Designing a minibinder against an elongation factor G domain

The target was an EFG domain-containing protein from a Candidatus Acetothermia bacterium: MGFREACRQAGMQLLEPLMSVEVTAPEEYTGPITGSLCGKRGRIQGMDARGGSTVLQAFVPLAEMFGYASELRSLTSGRGAFTMHFEHYQAVPFALAEEIVARLREKP

The starting design was a minibinder of 87 residues: SAYPAGGAANIIIVFNPSGDPEALRAIVREMAEALAKALGEEEIEMLESFARQLREKARRTSDPEERRLLELNIEGTEYLIRLLRAQ

The two are predicted to dock like this:
């Protein structure tokens, strides 16, 4: 019986918000931005090139977006910007869910 | 150890059919403690924008169970924002 099944039997279900993220930057930064979003459990939905700029669209868990404004500024020398909008909730990966419950159980 | 600093302290919604609001607040306090060193004004504004988007979706949603889930998440997110801004 897995951890997720035990949580379900106890009436607990851990979900996390998935965000629709759009990043705009000069084309030369496409590779670094794509790598960054993929490393954040992101799923690239598409990209479009417009006059020396690239617009990347991805679904990324909200948790991975903390600190992203600073990271993007560093990756793009201040030339990148992003927006994000709530898409839907999805299940938390098993390893992460187990870690969260373990920390809760350590409380006095 | 590639796990992001905010990963374990994520905005995670615990659905609890027994409906204990103190359990929600306890989880949110742990999240605030874990996030306090990692979050600045931009990230708190991002949470506020997220909460506004949740409220908008809750107003448009016809499914009572989905609306209830959204309303719990709004309450938890807004409590988190208050804790972070009180620092």
């Amino acid at each position: 019986m897995g951890f997720r099944e035990a949580c379900r039997q106890a009436g607990m279900q851990l979900l996390e918000p998935l965000m629709s993220v759009e990043v705009t930057a000069p084309e030369e930064y496409t590779g670094p931005i794509t790598g960054s979003l993929c490393g954040k459990r992101g799923r690239i939905q598409g990209m479009d090139a417009r006059g020396g700029s690239t617009v990347l669209q991805a679904f990324v868990p909200l948790a991975e977006m903390f600190g992203y404004a600073s990271e993007l500024r560093s990756l793009t020398s201040g030339r990148g910007a992003f927006t994000m909008h709530f898409e839907h909730y999805q299940a938390v990966p098993f390893a992460l869910a187990e870690e969260i419950v373990a920390r809760l159980r350590e409380k006095p | 150890s590639a796990y992001p600093a905010g990963g374990a302290a994520n905005i995670i919604i615990v659905f609890n059919p027994s409906g204990d609001p103190e359990a929600l607040r306890a989880i949110v306090r742990e999240m605030a403690e874990a996030l306090a060193k990692a979050l600045g004004e931009e990230e708190i504004e991002m949470l506020e924008s997220f909460a506004r988007q949740l409220r908008e979706k809750a107003r448009r949603t016809s499914d009572p169970e989905e609306r209830r889930l959204l309303e719990l998440n709004i309450e938890g997110t807004e409590y988190l924002i208050r804790l972070l801004r009180a620092q």

The site on the target combined strand residues (Gln13 to Pro17, Met19, Met84 to Glu87, Tyr89), helical residues (Leu62, Ala63, Met65, Ile100, Arg103, Leu104) and loop residues (Gly11, Met12, Phe66, Gly67). All structures and effects described here were computed, and none was measured by experiment. Each mutant was made from the best design so far, the incumbent, and compared with it. The first incumbent was the starting design, which could not be placed on the target with confidence.

In silico, Phe50Lys/Leu70Arg lowered affinity for the target. Hydrophobic side chains on the binder's second and third helices became positively charged. Neither design docked convincingly, so no contact could explain the decline.

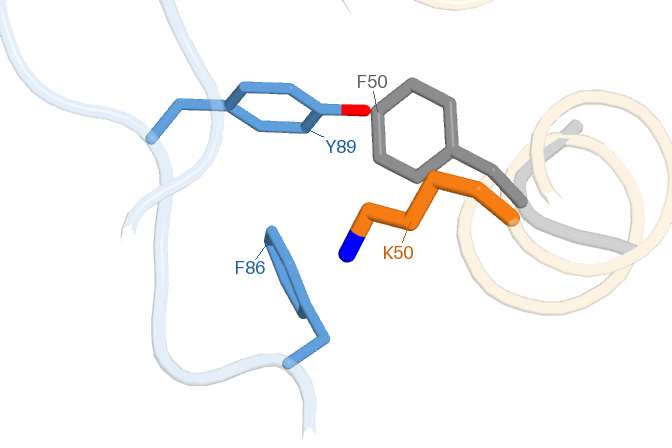
Phe50Lys near target Phe86 and Tyr89, with the old binder laid onto the new pose; in all close-ups the old side chain is gray, the new one orange and the target blue. Here and below, any dashes link polar atoms that lie close in one sampled model; the discussion ignores those that don't recur across predictions.

The Ile13Val/Phe50Met variant was predicted to bind worse. It shortened a side chain on the binder's first strand and exchanged an aromatic ring for a flexible chain. Its placement remained uncertain.

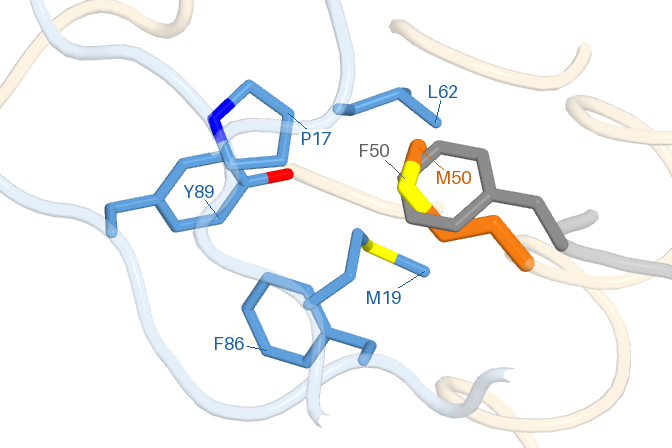
Phe50Met with target Pro17, Met19, Leu62, Phe86 and Tyr89.

Model output for Leu70Arg/Asn73Leu showed impaired binding. The third helix lost a hydrophobic side chain at one position and gained one a turn later, again without a dependable binding mode to interpret.

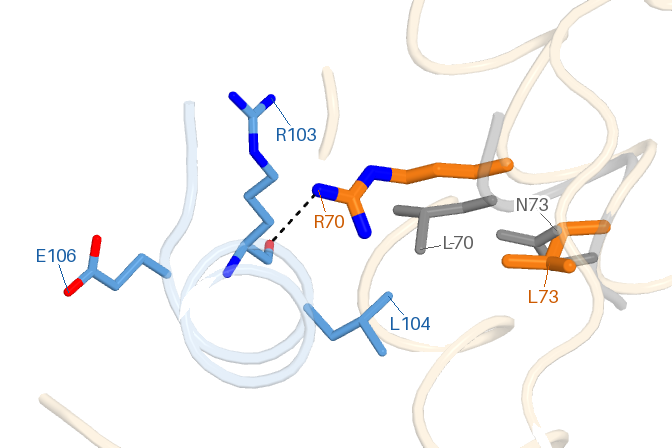
Asn73Leu and Leu70Arg near target Arg103, Leu104 and Glu106, with the old binder laid onto the new pose.

In the calculations, Glu43Leu reduced affinity. Replacing an acid on the second helix with a hydrophobic residue left the complex ill defined, and the starting design stayed the incumbent.

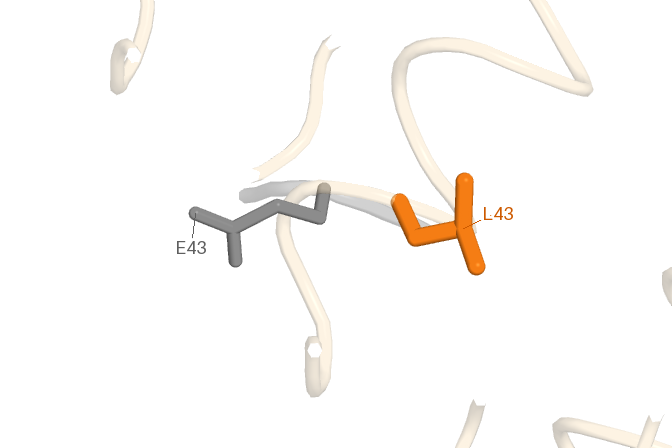
Glu43Leu, with the old binder laid onto the new pose and no target residue close enough to draw.

The Ile13Leu/Glu43Asp variant was predicted to bind far better, and it became the incumbent. A credible complex now appeared. Binder Leu13 packed against target Leu15 and shared a backbone hydrogen bond with it, as neighbouring strands do, while binder Asp43 rested against target Phe66. Both mutations were conservative, and the credit could not be divided between them.

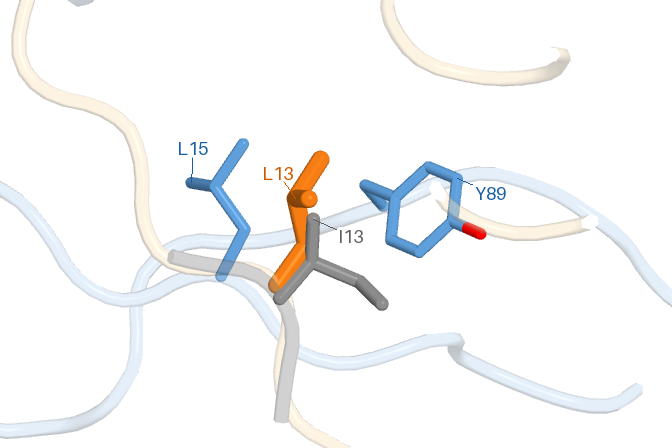
Ile13Leu with target Leu15 and Tyr89.

The model gave Ile11Val essentially unaltered binding, and it was not kept. Ile11 had leaned on target Phe66, whereas the smaller valine met Ala63. The binder shifted and its Val14 left target Leu14, so the new arrangement seemed an even trade.

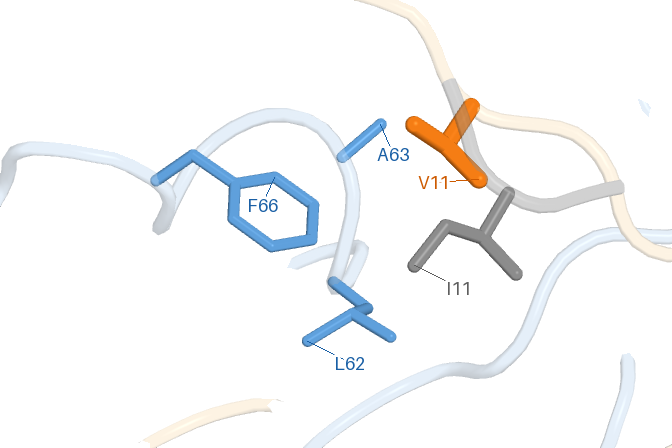
Ile11Val with target Leu62, Ala63 and Phe66.

In silico, Leu13Thr raised affinity, and it was carried forward. Position 13 gave up its packing and backbone bond with target Leu15 and settled against target Pro17, Leu62 and Phe66. As the binder moved, its Ile12 also left Leu15, but its Glu42 formed a salt bridge with target Arg73 and its Asp43 hydrogen-bonded to the backbone of target Gly67. Threonine is compact and suits strands, and it may have helped by letting the whole binder sit differently.

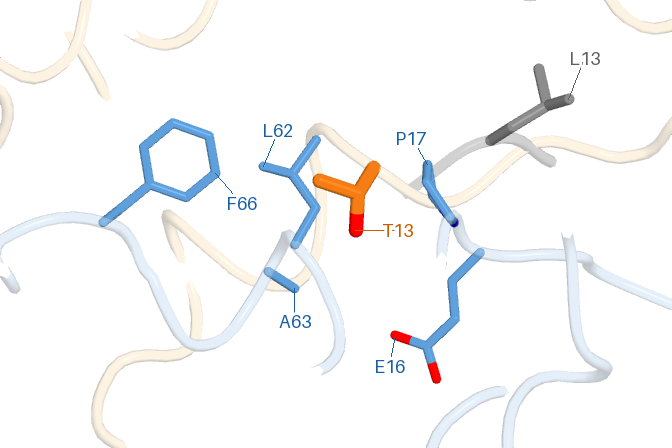
Leu13Thr with target Glu16, Pro17, Leu62, Ala63 and Phe66, the old binder laid onto the new pose.

The Pro17Ser variant was expected to bind worse. The binder's proline had packed against target Leu15, while serine made no lasting contact. Losing a nonpolar ring, and perhaps some loop stiffness, was the likely cost.

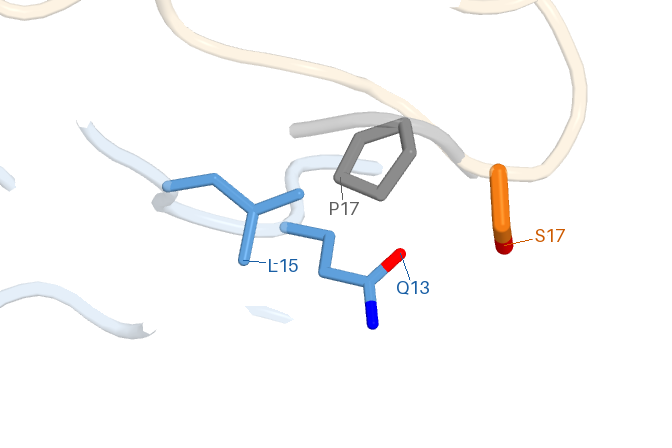
Pro17Ser with target Gln13 and Leu15.

Model output for Asn16His/Met46Tyr showed severely impaired binding. Asn16 had only grazed target Gln13 and Leu14, but Met46 had nestled among target Leu62, Met65, Phe66 and Met84. The mutant could no longer be placed reliably. Suspicion fell on the bulky tyrosine, although this pair alone could not settle the matter.

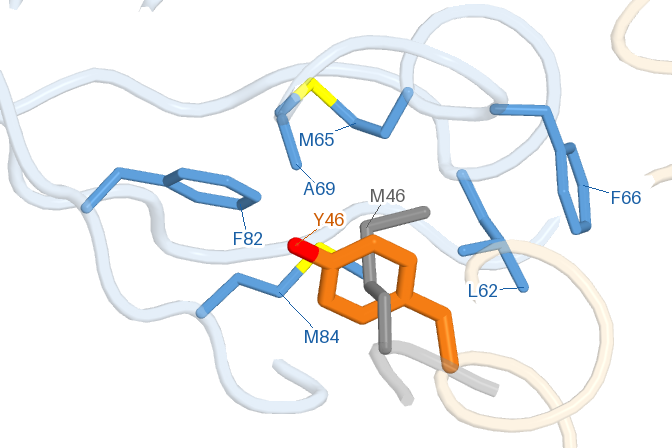
Met46Tyr with target Leu62, Met65, Phe66, Ala69, Phe82 and Met84.

Computationally, Gln53Asn/Leu69Phe lowered affinity. Gln53 had lain against target His85 and hydrogen-bonded to the backbone of both Met84 and Phe86. The shorter asparagine packed on His85 and Phe86 but kept only the bond to Phe86. Binder Phe69 touched target Leu15 and Tyr89 as leucine had, yet the binder shifted and its Leu70 lost Phe86 and Tyr89. Either mutation could have been responsible.

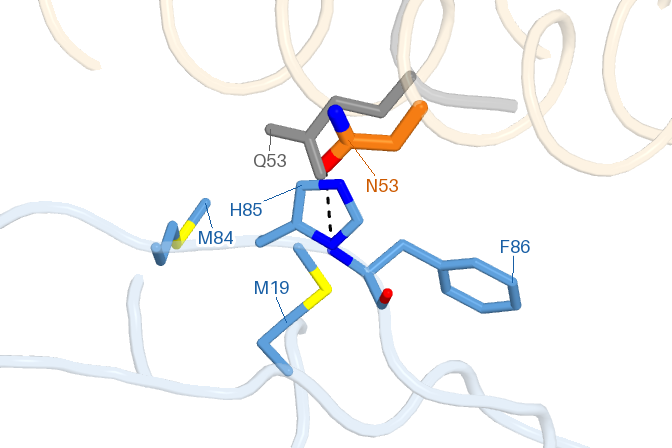
Gln53Asn with target Met19, Met84, His85 and Phe86.

The Ile12Glu/Asp43Arg variant was predicted to bind far worse. Ile12 had only brushed target Phe66, while Asp43 had packed against it and bonded to the Gly67 backbone. No trustworthy complex remained. Arginine cannot accept a hydrogen bond as aspartate does, and glutamate put a charge near a hydrophobic surface, so both were plausible causes.

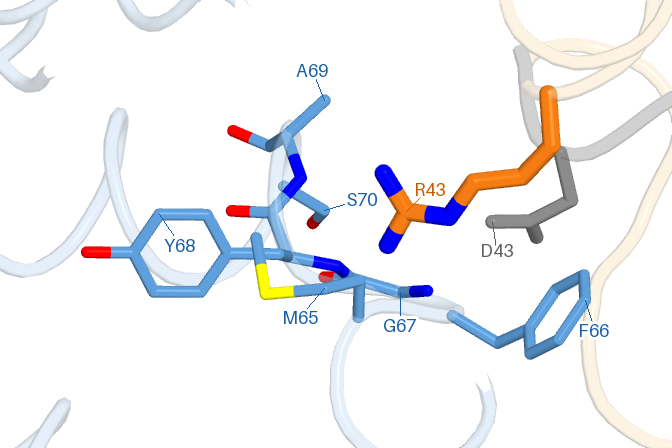
Asp43Arg with target Met65 to Ser70, the variant laid onto the earlier design's pose.

For Pro4Ala/Gln53Ser, the model returned greatly impaired binding. Serine, like asparagine, packed on target His85 and Phe86 and retained the Phe86 backbone bond but not the one to Met84. Ala4 made a backbone hydrogen bond to target Arg103, which proline had scarcely reached, and binder Tyr3 found target Leu96 as the pose moved. Glutamine's reach may have mattered, but these contacts did not explain so large a drop.

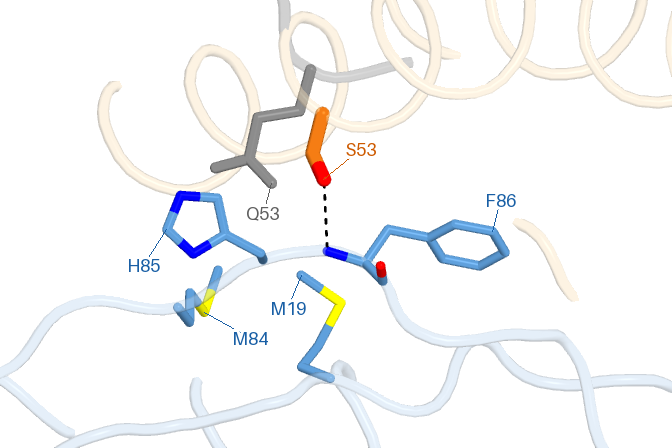
Gln53Ser with target Met19, Met84, His85 and Phe86.

In silico, Ser1Thr left affinity about the same, and it was not adopted. The binder's first residue traded glancing contacts with target Arg103 and Glu106 for one with Glu99. In the shifted complex, binder Tyr3 and Asn10 met target Leu96 and Leu62 respectively, with no net benefit.

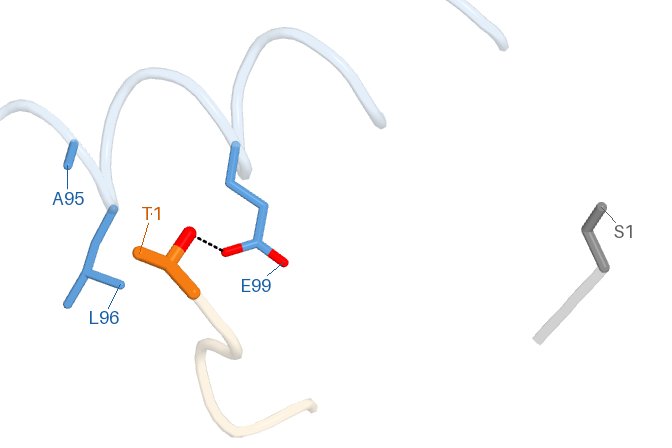
Ser1Thr with target Ala95, Leu96 and Glu99, the old binder laid onto the new pose.

The Pro17Leu/Phe50Gln variant was computed to bind far worse. Binder Pro17 had rested on target Leu15, and Phe50 had filled a hydrophobic patch made by target Pro17, Met19, Leu62 and Phe86. The mutant had no well-defined position. A polar amide would suit that patch poorly, though losing the proline may also have contributed.

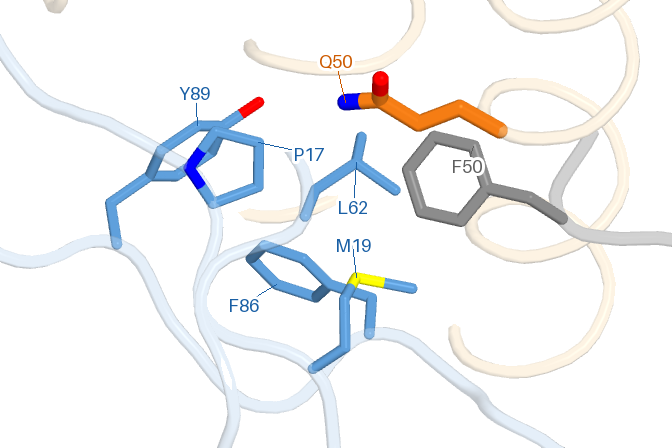
Phe50Gln with target Pro17, Met19, Leu62, Phe86 and Tyr89.

Model output for Met46Tyr alone showed severely impaired binding. Tyrosine touched target Phe82 and Met84 but lost methionine's contacts with Leu62, Met65 and Phe66. The binder moved, and its Leu70 came off target Phe86. This mutation was thus enough for a large predicted loss, probably because a rigid ring could not fit where a flexible chain had.

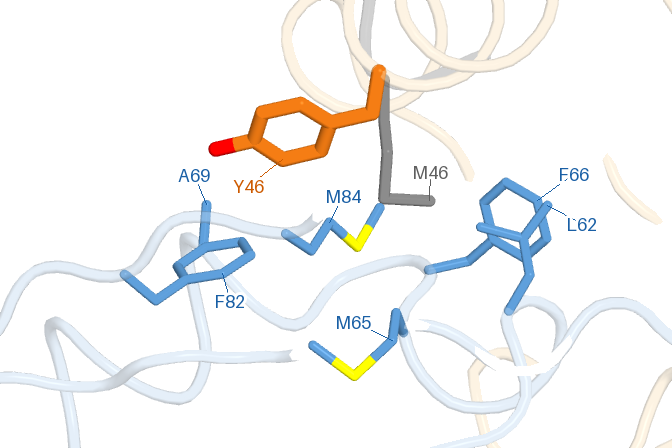
Met46Tyr with target Leu62, Met65, Phe66, Ala69, Phe82 and Met84.

In the calculations, Phe50Lys/Leu70Gln sharply lowered affinity. It removed both the ring in the hydrophobic patch and the leucine that covered target Phe86 and Tyr89, and the docking became unreliable. Burying charged or polar groups against such surfaces is costly, which probably explained the result.

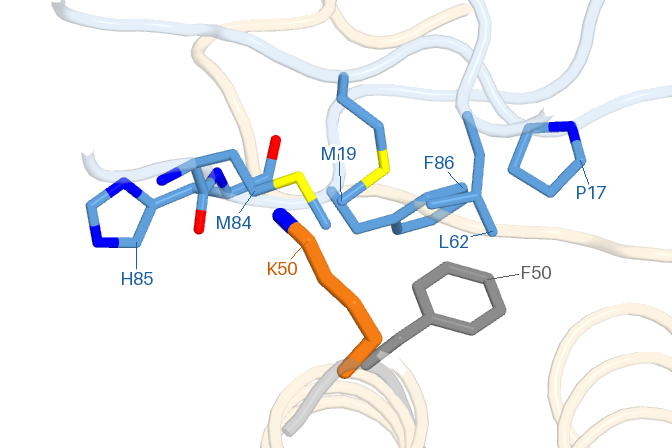
Phe50Lys with target Pro17, Met19, Leu62 and Met84 to Phe86, the variant laid onto the earlier design's pose.

The Thr13Ile/Asn16Lys variant was predicted to bind worse. Isoleucine only skimmed target Leu14 and Leu15, abandoning threonine's three partners, and lysine held no stable contact. Binder Met31 gained target Leu104, but the Glu42 salt bridge, the Asp43 hydrogen bond and Leu70's packing on target Phe86 disappeared. Much of what had arrived with Thr13 was undone, though lysine's share was unknown.

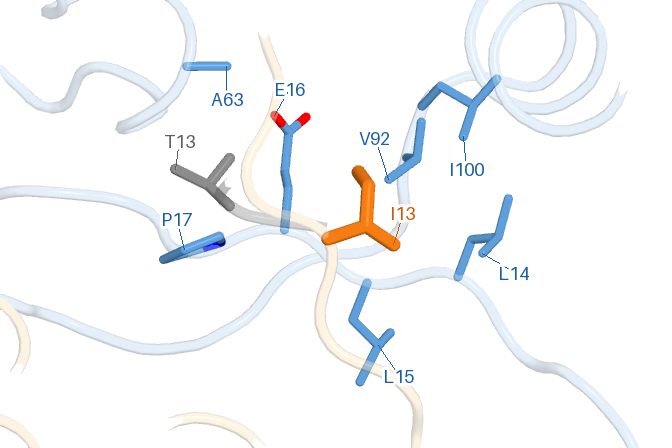
Thr13Ile with target Leu14 to Pro17, Ala63, Val92 and Ile100.

The model gave Asn16Arg/Leu39Ile improved binding, and it became the incumbent. Arginine packed against target Gly11, where asparagine had only skirted Gln13 and Leu14. Isoleucine kept leucine's contact with target Phe66, and a shift brought binder Leu35 onto that ring too, while the Glu42 salt bridge was lost. Fuller cover of Phe66 may have helped, but neither mutation was tested alone.

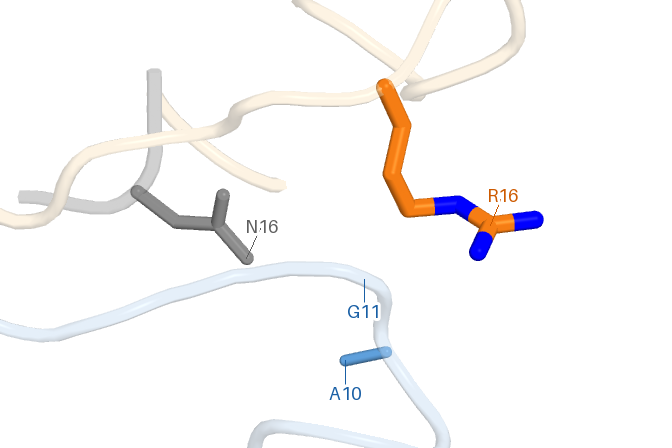
Asn16Arg with target Ala10 and Gly11, the old binder laid onto the new pose.

This was the best design overall. It carried Ile13Thr/Asn16Arg/Leu39Ile/Glu43Asp, formed a confidently modelled interface and was predicted to bind far better than the start.

Its sequence was: SAYPAGGAANIITVFRPSGDPEALRAIVREMAEALAKAIGEEDIEMLESFARQLREKARRTSDPEERRLLELNIEGTEYLIRLLRAQ

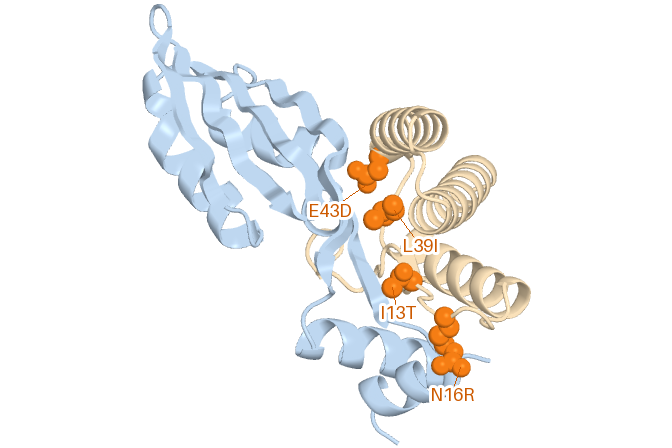
The final complex, with the target pale blue, the binder pale orange and the side chains that differ from the start as orange spheres.

The predictions favored a largely hydrophobic interface centred on the binder's second helix. Position 46 suited a flexible methionine against target Met65, Phe66 and Met84, and position 50 an aromatic ring against target Pro17, Met19, Leu62 and Phe86. Binder Leu35, Ile39 and Leu47 surrounded target Phe66, while Leu54, Lys57 and Leu70 covered target Phe86. At the margin, binder Val14, Leu24 and Ile27 enclosed target Met12.

The favored polar residues were a short acid at binder position 43, bonding to the target's Gly67 backbone, glutamine at 53, reaching the backbone of both Met84 and Phe86, and asparagine at 73, bonding to Tyr89. The models also preferred threonine to leucine at 13, proline to serine at 17, and arginine at 16 when paired with isoleucine at 39. They argued most clearly against tyrosine at 46. On the weaker evidence of paired mutations, they also disfavored polar or charged residues at 50 and 70, shorter side chains at 53, and glutamate at 12 together with arginine at 43.